# Reshaping a minibinder against a Thauera tail protein

The target was a tail protein from Thauera sp., or possibly one domain of it: MAEGDGLIYNILKGKLFQKQIDMENDTLKLALVTGYTPDIDTHVGYSDISGSELSGTGYTAGGAALANATVTIDTDNDKAYVDADNVTWAAIDAGTPSHAILYSDTATGKPLICYWELTTATNGGSYTLAFDSGGIIEAA

The starting design was a 91-residue minibinder: GEAEVDALTDELMARFERFLAEEGLGEGFRAKRAEIRRLVRRMVRRFLRRLERGESSLSAEEQLARMREEAKLLAKPGAQVIAVPNDPVLQ

Predicted complex (target, then binder):
């Protein structure tokens, strides 16, 4: 168990090839869930995780939208990456999430994108997920 | 470049410290200075990159206000920052 460890859902690969998800222009949301066991092969959309979503003060079902999502093509390092501003819940007291799950709120079926493991409890103050300087998702 | 990112970050950190001290959050800012700097630096880098691309849905003033608000939230008691590395990789 390591906070911050993350994986891609396999549905994302297909949806990208089908041009069903636009990582810059879709509304992408981060949902917080608890008691959730990821299955990157069989979990495909928001409806597969909504039953585990947090409830409590400062958390709204569906999660928080990413701001300023961008795709960078980094030919010097043979990769591309998706980035966005950090996500903050300003005053959240809704228990302890086990995962943050990114999904497209725009694309049909609200397909899952990736998750990160979480162990830090909410406490009524702000709760910020700080993305890496190398972005949030890498294609390499 | 990165030198420009650092210079602007340092300027904004000094400005936010003065602003937050006036709001009674000086101690909170100092206690979280490194964390706040990482957040502000990241937002500055992203802002400058978007400016270079000619992409902006927010003015420079709006971006500054967003950075200041995030710094303020981190300076408050109970603020939590969780690092999420870029582990998710399409292969």
């Amino acid at each position: 168990m390591a906070e911050g460890d993350g994986l891609i859902y396999n549905i994302l690969k297909g949806k990208l090839f089908q041009k069903q998800i636009d990582m810059e222009n879709d509304t992408l949301k981060l949902a917080l869930v608890t008691g959730y066991t990821p299955d990157i092969d069989t979990h495909v959309g928001y409806s597969d995780i909504s039953g585990s979503e947090l409830s409590g003060t400062g958390y709204t079902a569906g999660g928080a939208a990413l701001a300023n999502a961008t795709v960078t093509i980094d030919t010097d390092n043979d990769k591309a990456y998706v980035d966005a501003d950090n996500v903050t819940w300003a005053a959240i007291d809704a228990g302890t999430p086990s995962h943050a799950i990114l999904y497209s709120d725009t694309a049909t079926g609200k397909p899952l994108i990736c998750y990160w493991e979480l162990t830090t409890a909410t406490n009524g103050g702000s709760y910020t997920l700080a993305f890496d300087s190398g972005g949030i998702i890498e294609a390499a | 470049g990165e030198a420009e990112v650092d210079a602007l970050t340092d300027e904004l950190m000094a400005r936010f410290e003065r602003f937050l001290a006036e709001e009674g959050l000086g101690e909170g800012f100092r206690a979280k200075r490194a964390e706040i700097r990482r957040l502000v630096r990241r937002m500055v880098r992203r802002f400058l990159r978007r400016l270079e691309r000619g992409e902006s849905s927010l003015s420079a003033e709006e971006q500054l206000a967003r950075m200041r608000e995030e710094a303020k939230l981190l300076a408050k008691p109970g603020a939590q920052v969780i690092a999420v590395p870029n582990d998710p990789v399409l292969q």

The site had two parts. Binder helices 2 and 3 laid arginines across a polar face around target D83 and D85. The binder's strand paired with target S126 to D132, and its tail continued over a hydrophobic patch around target L7, I8 and W116.

All structures and binding changes here were computed, and none was checked experimentally. Each round began from the template, the best design so far.

## Round 1: R45→M and Q80→L

Binder R45, on helix 2, only grazed target S133, while Q80, on the strand, hydrogen-bonded to target N123 and the A121 backbone. The variant was predicted to bind far worse and could not be placed reliably. Leucine cannot make glutamine's side-chain hydrogen bonds, a plausible cost, though neither replacement was tried alone.

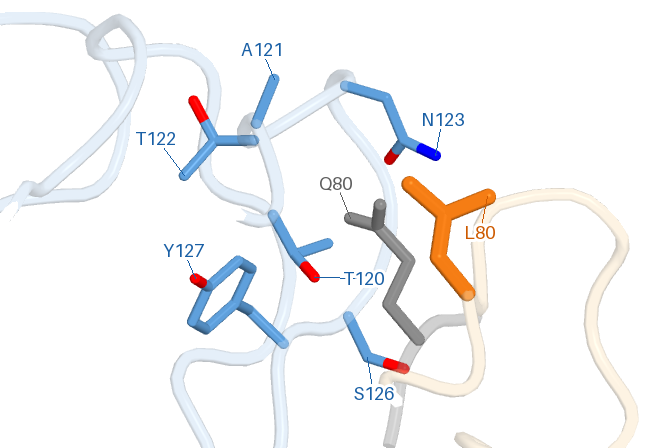
Q80→L overlaid on the template's pose near target A121 and N123, with the old side chain gray, the new one orange and target residues blue. Throughout, dashed lines are the polar contacts of just the one model drawn; the text follows the consensus of the predictions, so the two can differ.

## Round 2: S57→G and L90→M

Binder loop residue S57 had no lasting partner, whereas L90, in the tail, rested against target I8, K13 and A139. Predicted binding was greatly reduced, and no dependable complex emerged. Glycine may have loosened the loop, or methionine may have fitted the patch less well.

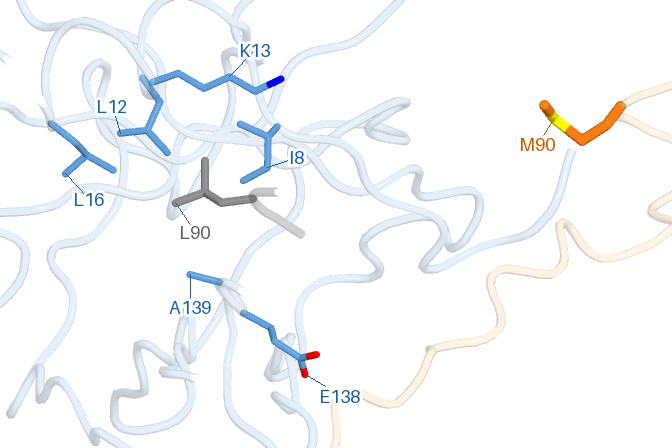
L90→M overlaid on the template's pose beside target I8, K13 and A139.

## Round 3: Q80→R

The binder glutamine that bridged target A121 and N123 was now replaced alone. This design was predicted to bind worse. Arginine kept the backbone pairing with target S126 and T128 and lay against T120 and N123, but both side-chain hydrogen bonds disappeared. The target loop apparently suited a compact amide better.

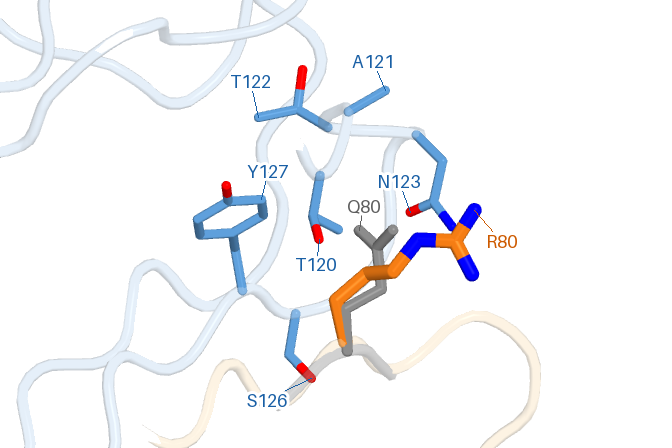
Q80→R with target T120, A121 and N123.

## Round 4: R66→H and I82→L

On binder helix 3, R66 formed a salt bridge with target D85; on the strand, I82 nestled among target E3, T120, Y127 and L129. By the model, the variant was less likely to bind. Histidine offered D85 a hydrogen bond instead, and leucine kept the same neighbours. The loss of either the charge pair or isoleucine's strand-favoring β-branch could have been responsible.

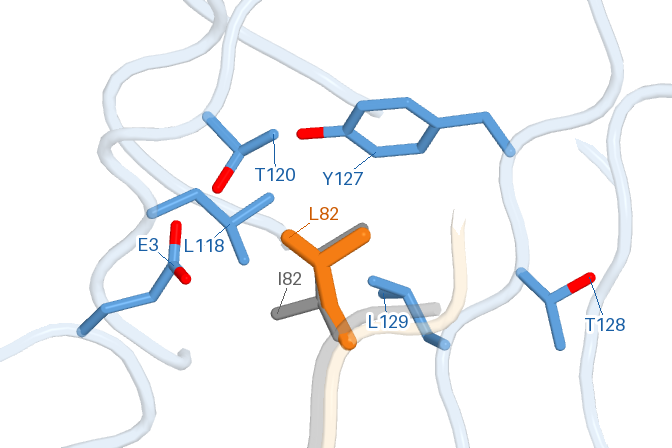
I82→L among target E3, T120, Y127 and L129.

## Round 5: G78→K and V81→A

Binder G78, in the loop before the strand, made a backbone hydrogen bond to target N123, and V81 brushed target T128 and A130. The pair was predicted to bind much worse, with no convincing pose. The loop may have needed glycine's backbone freedom, and alanine is also a poorer strand former than valine.

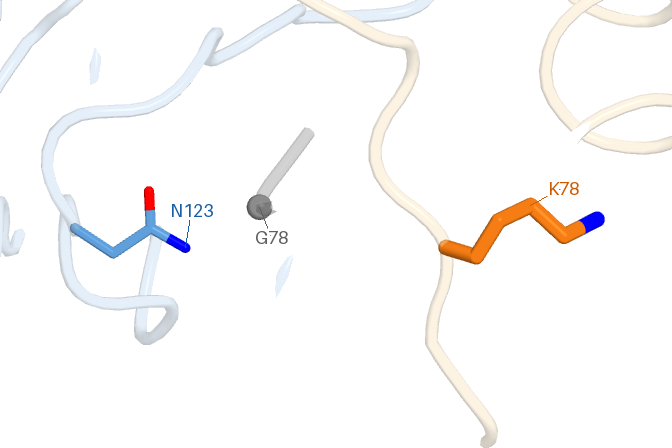
G78→K overlaid on the template's pose next to target N123.

## Round 6: R42→W and P88→Y

Binder R42, on helix 2, paired with target D83 and hydrogen-bonded to the A84 and F131 backbones. In the tail, P88 covered target G6, L7, I8, C114 and W116. Predicted binding was reduced. Tryptophan traded the polar contacts for packing against target A130, while tyrosine stayed on the patch, losing C114 but hydrogen-bonding to W116 and the Y115 backbone. The cost could not be assigned to either alone.

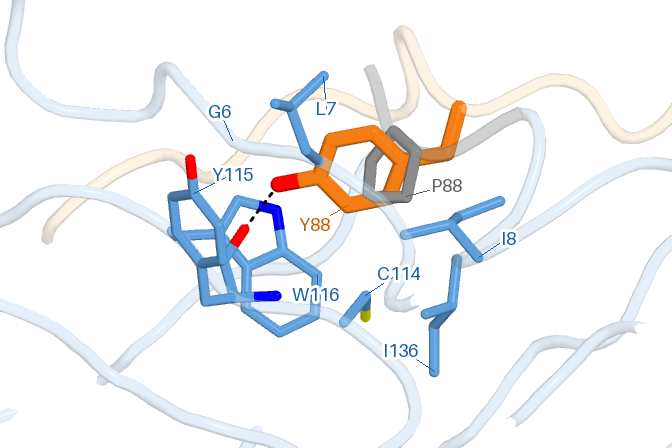
P88→Y against target L7, I8, Y115 and W116.

## Round 7: G78→S

Binder G78, whose backbone bonded to target N123, received a small side chain. The model found this variant far less likely to bind and gave it no reliable placement. Together with the lysine variant, this suggested that the loop needed a conformation or a close approach available only to glycine.

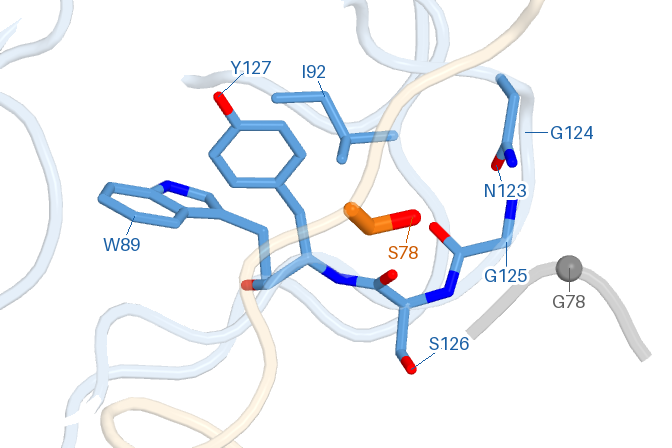
G78→S overlaid on the template's pose near target N123, G124 and G125.

## Round 8: L39→R

L39, on binder helix 2, made only glancing contact with target N86. With arginine there, predicted binding was sharply reduced, and the complex could not be modelled with confidence. So slight a contact did not explain this; perhaps leucine supported the binder's own fold.

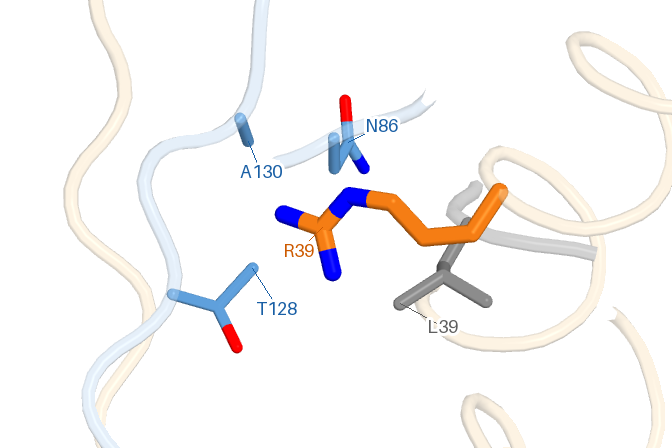
L39→R near target N86, T128 and A130.

## Round 9: R42→A

This replacement removed the binder side chain that engaged target D83, A84 and F131. The variant was predicted to bind better and became the template. Alanine made no persistent contact, but binder R49 picked up a salt bridge with D83. With another arginine able to serve that aspartate, a bulky residue at 42 may have cost more in crowding than it returned, which would also fit the tryptophan variant.

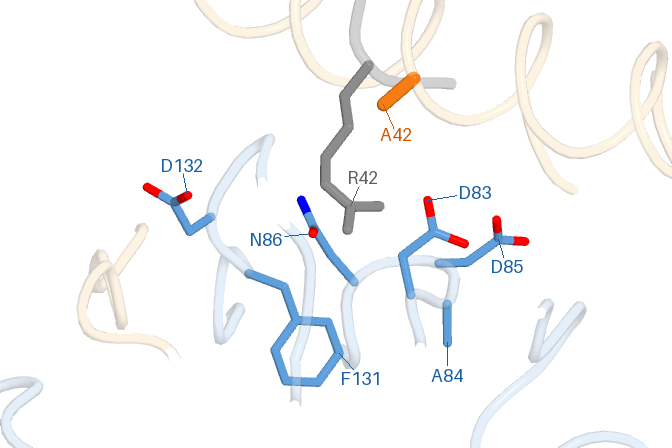
R42→A with target D83, A84 and F131.

## Round 10: D87→F and Q91→V

In the new template, binder D87 sat near the like charges of target D132 and E138, and terminal Q91 skimmed target A140. Predicted binding was improved, and both replacements were carried forward.

Phenylalanine settled onto target G6, L7, I8, C114 and W116, with its backbone paired to I136 and E138, while binder P88 withdrew from G6 and I8. Valine remained peripheral. Exchanging a repelled carboxylate for a ring on the hydrophobic patch was the likelier explanation, although D87→F was never tried alone.

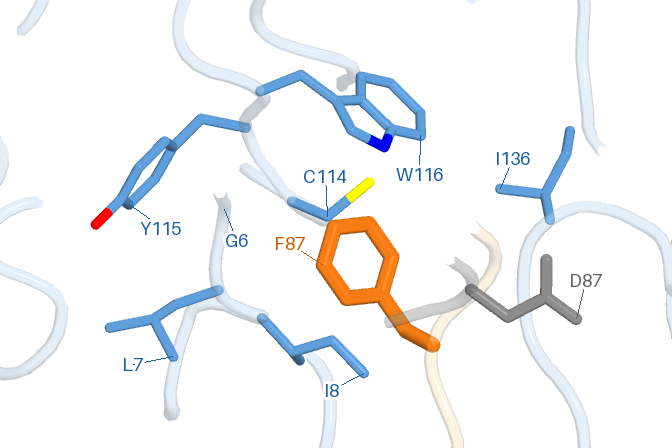
D87→F among target G6, L7, I8, C114 and W116.

## Round 11: L73→R

L73, on binder helix 3, leaned on target A90. The arginine variant was predicted to bind far worse. Its side chain moved to target T88 and S126, and binder M43 and R46 lost packing on the polar face. The small nonpolar contact had probably helped seat the helices.

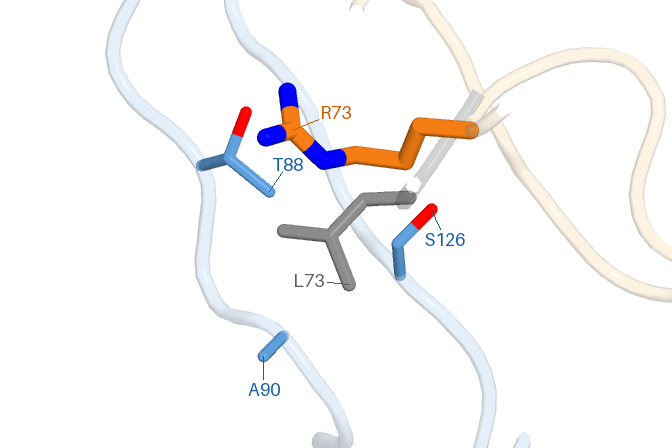
L73→R beside target T88, A90 and S126.

## Round 12: L39→M and M43→Y

On binder helix 2, L39 just reached target N86, and M43 lay against target D85. Binding became less likely, by the model. Methionine at 39 stayed marginal, and tyrosine added a hydrogen bond to D85, but binder E70 lost its bond to target T88. The larger ring may have nudged the neighbouring helix, though either replacement could have contributed.

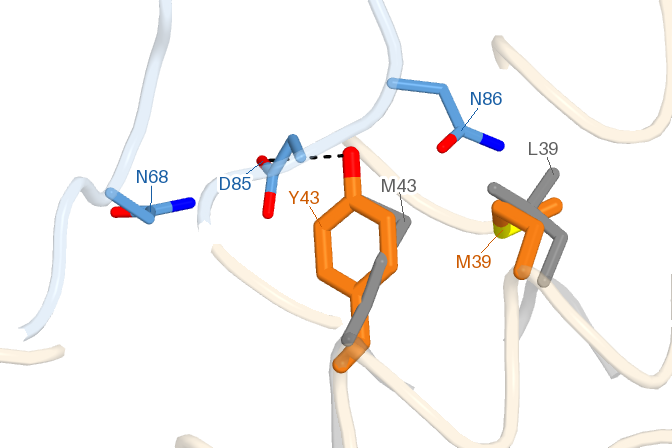
M43→Y and L39→M with target N68, D85 and N86.

## Round 13: A79→G

Binder A79, just before the strand, lightly touched target S126. Removing its methyl group greatly reduced predicted binding. The local contact was unchanged, yet binder M43 and R46 lost contacts while E70 gained a hydrogen bond to target N86. A second consecutive glycine perhaps made the link between helices and strand too flexible.

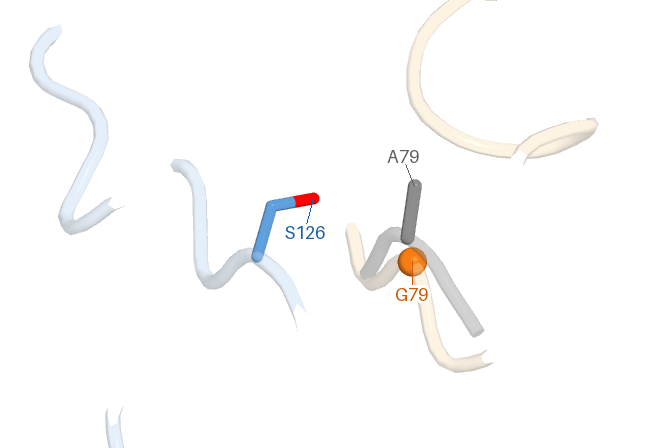
A79→G next to target S126.

## Round 14: R50→E and N86→E

Binder R50, on helix 2, hydrogen-bonded to target T70 and the A69 backbone. Binder N86, in the tail, bonded to target E138 and lay against D132, G134 and I136. The variant was predicted to bind much worse. Those hydrogen bonds vanished: E50 scarcely reached the target, and E86 faced the negative charges of D132 and E138. Both glutamates plausibly suited this acidic surface poorly.

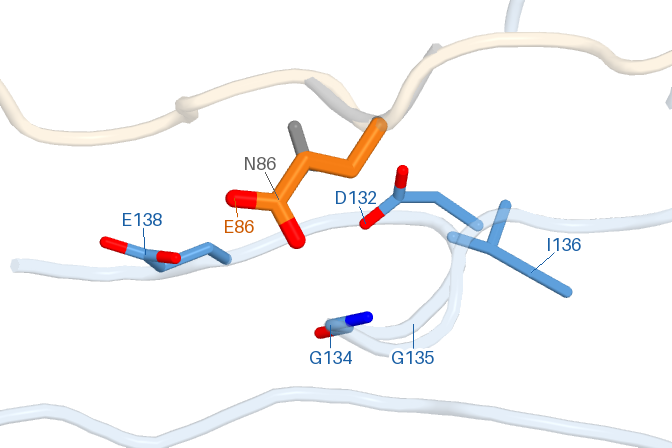
N86→E near target D132, G134 and E138.

## Round 15: Q80→E

Binder Q80 still bonded to target A121 and N123 and also touched Y127. With its amide turned into a carboxylate, predicted binding was reduced. Glutamate kept the strand pairing and rested on target T120, but lost both side-chain hydrogen bonds. Since it matches glutamine in size but cannot donate a hydrogen bond, a precisely placed donor seemed to matter, consistent with the leucine and arginine variants.

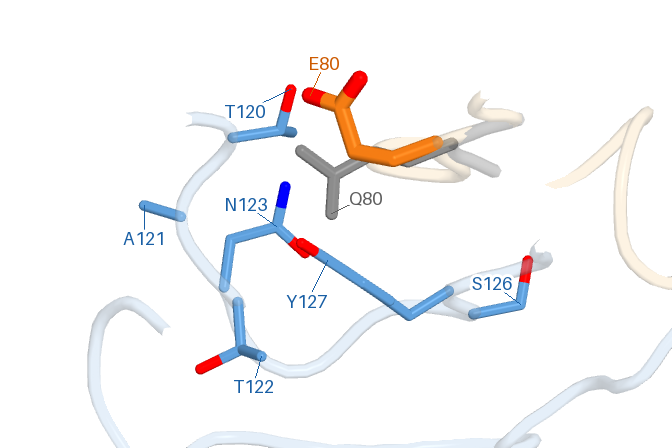
Q80→E with target T120, A121, N123 and Y127.

## Round 16: A83→Q

A83, on the binder strand, had minimal contact with target A130. Predicted binding was essentially unchanged, and the template was kept. Glutamine lay along A130 and hydrogen-bonded to the target backbone there and at F131. These gains may merely have repaid the cost of ordering and desolvating a flexible side chain.

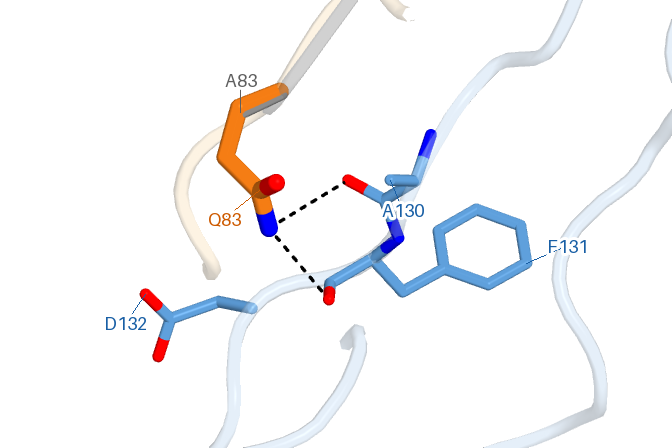
A83→Q beside target A130, F131 and D132.

## The resulting design

The best design carried R42→A, D87→F and Q91→V. It had a confidently modelled interface and was predicted to bind far better than the start.

Its sequence was: GEAEVDALTDELMARFERFLAEEGLGEGFRAKRAEIRRLVRAMVRRFLRRLERGESSLSAEEQLARMREEAKLLAKPGAQVIAVPNFPVLV

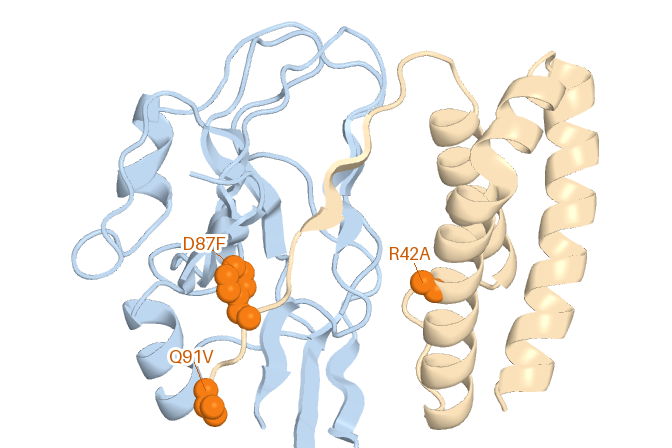
The whole final complex, with the target pale blue, the binder pale orange and the side chains changed from the start as orange spheres.

## What this target wanted from a binder

The predictions favored a strand paired with target S126 to D132, carrying a neutral amide at binder position 80 and β-branched hydrophobic residues at 82 and 84, although 82 was never varied alone and 84 not at all. In the tail, they favored asparagine at 86 and phenylalanine at 87, with the ring on the target's L7, I8 and W116 patch; both inferences came from paired replacements.

On the helices, the preferred design kept R46 and R66 opposite target aspartates, R50 and R53 as hydrogen-bond donors, nonpolar residues at 39, 43 and 73, and a small one at 42. The connecting loop fared best with G78 followed by A79.

The predictions argued against acidic side chains near target D132 and E138, arginine in place of binder L39 or L73, and changes to that loop's flexibility. Extra hydrogen bonds alone did not guarantee better predicted binding.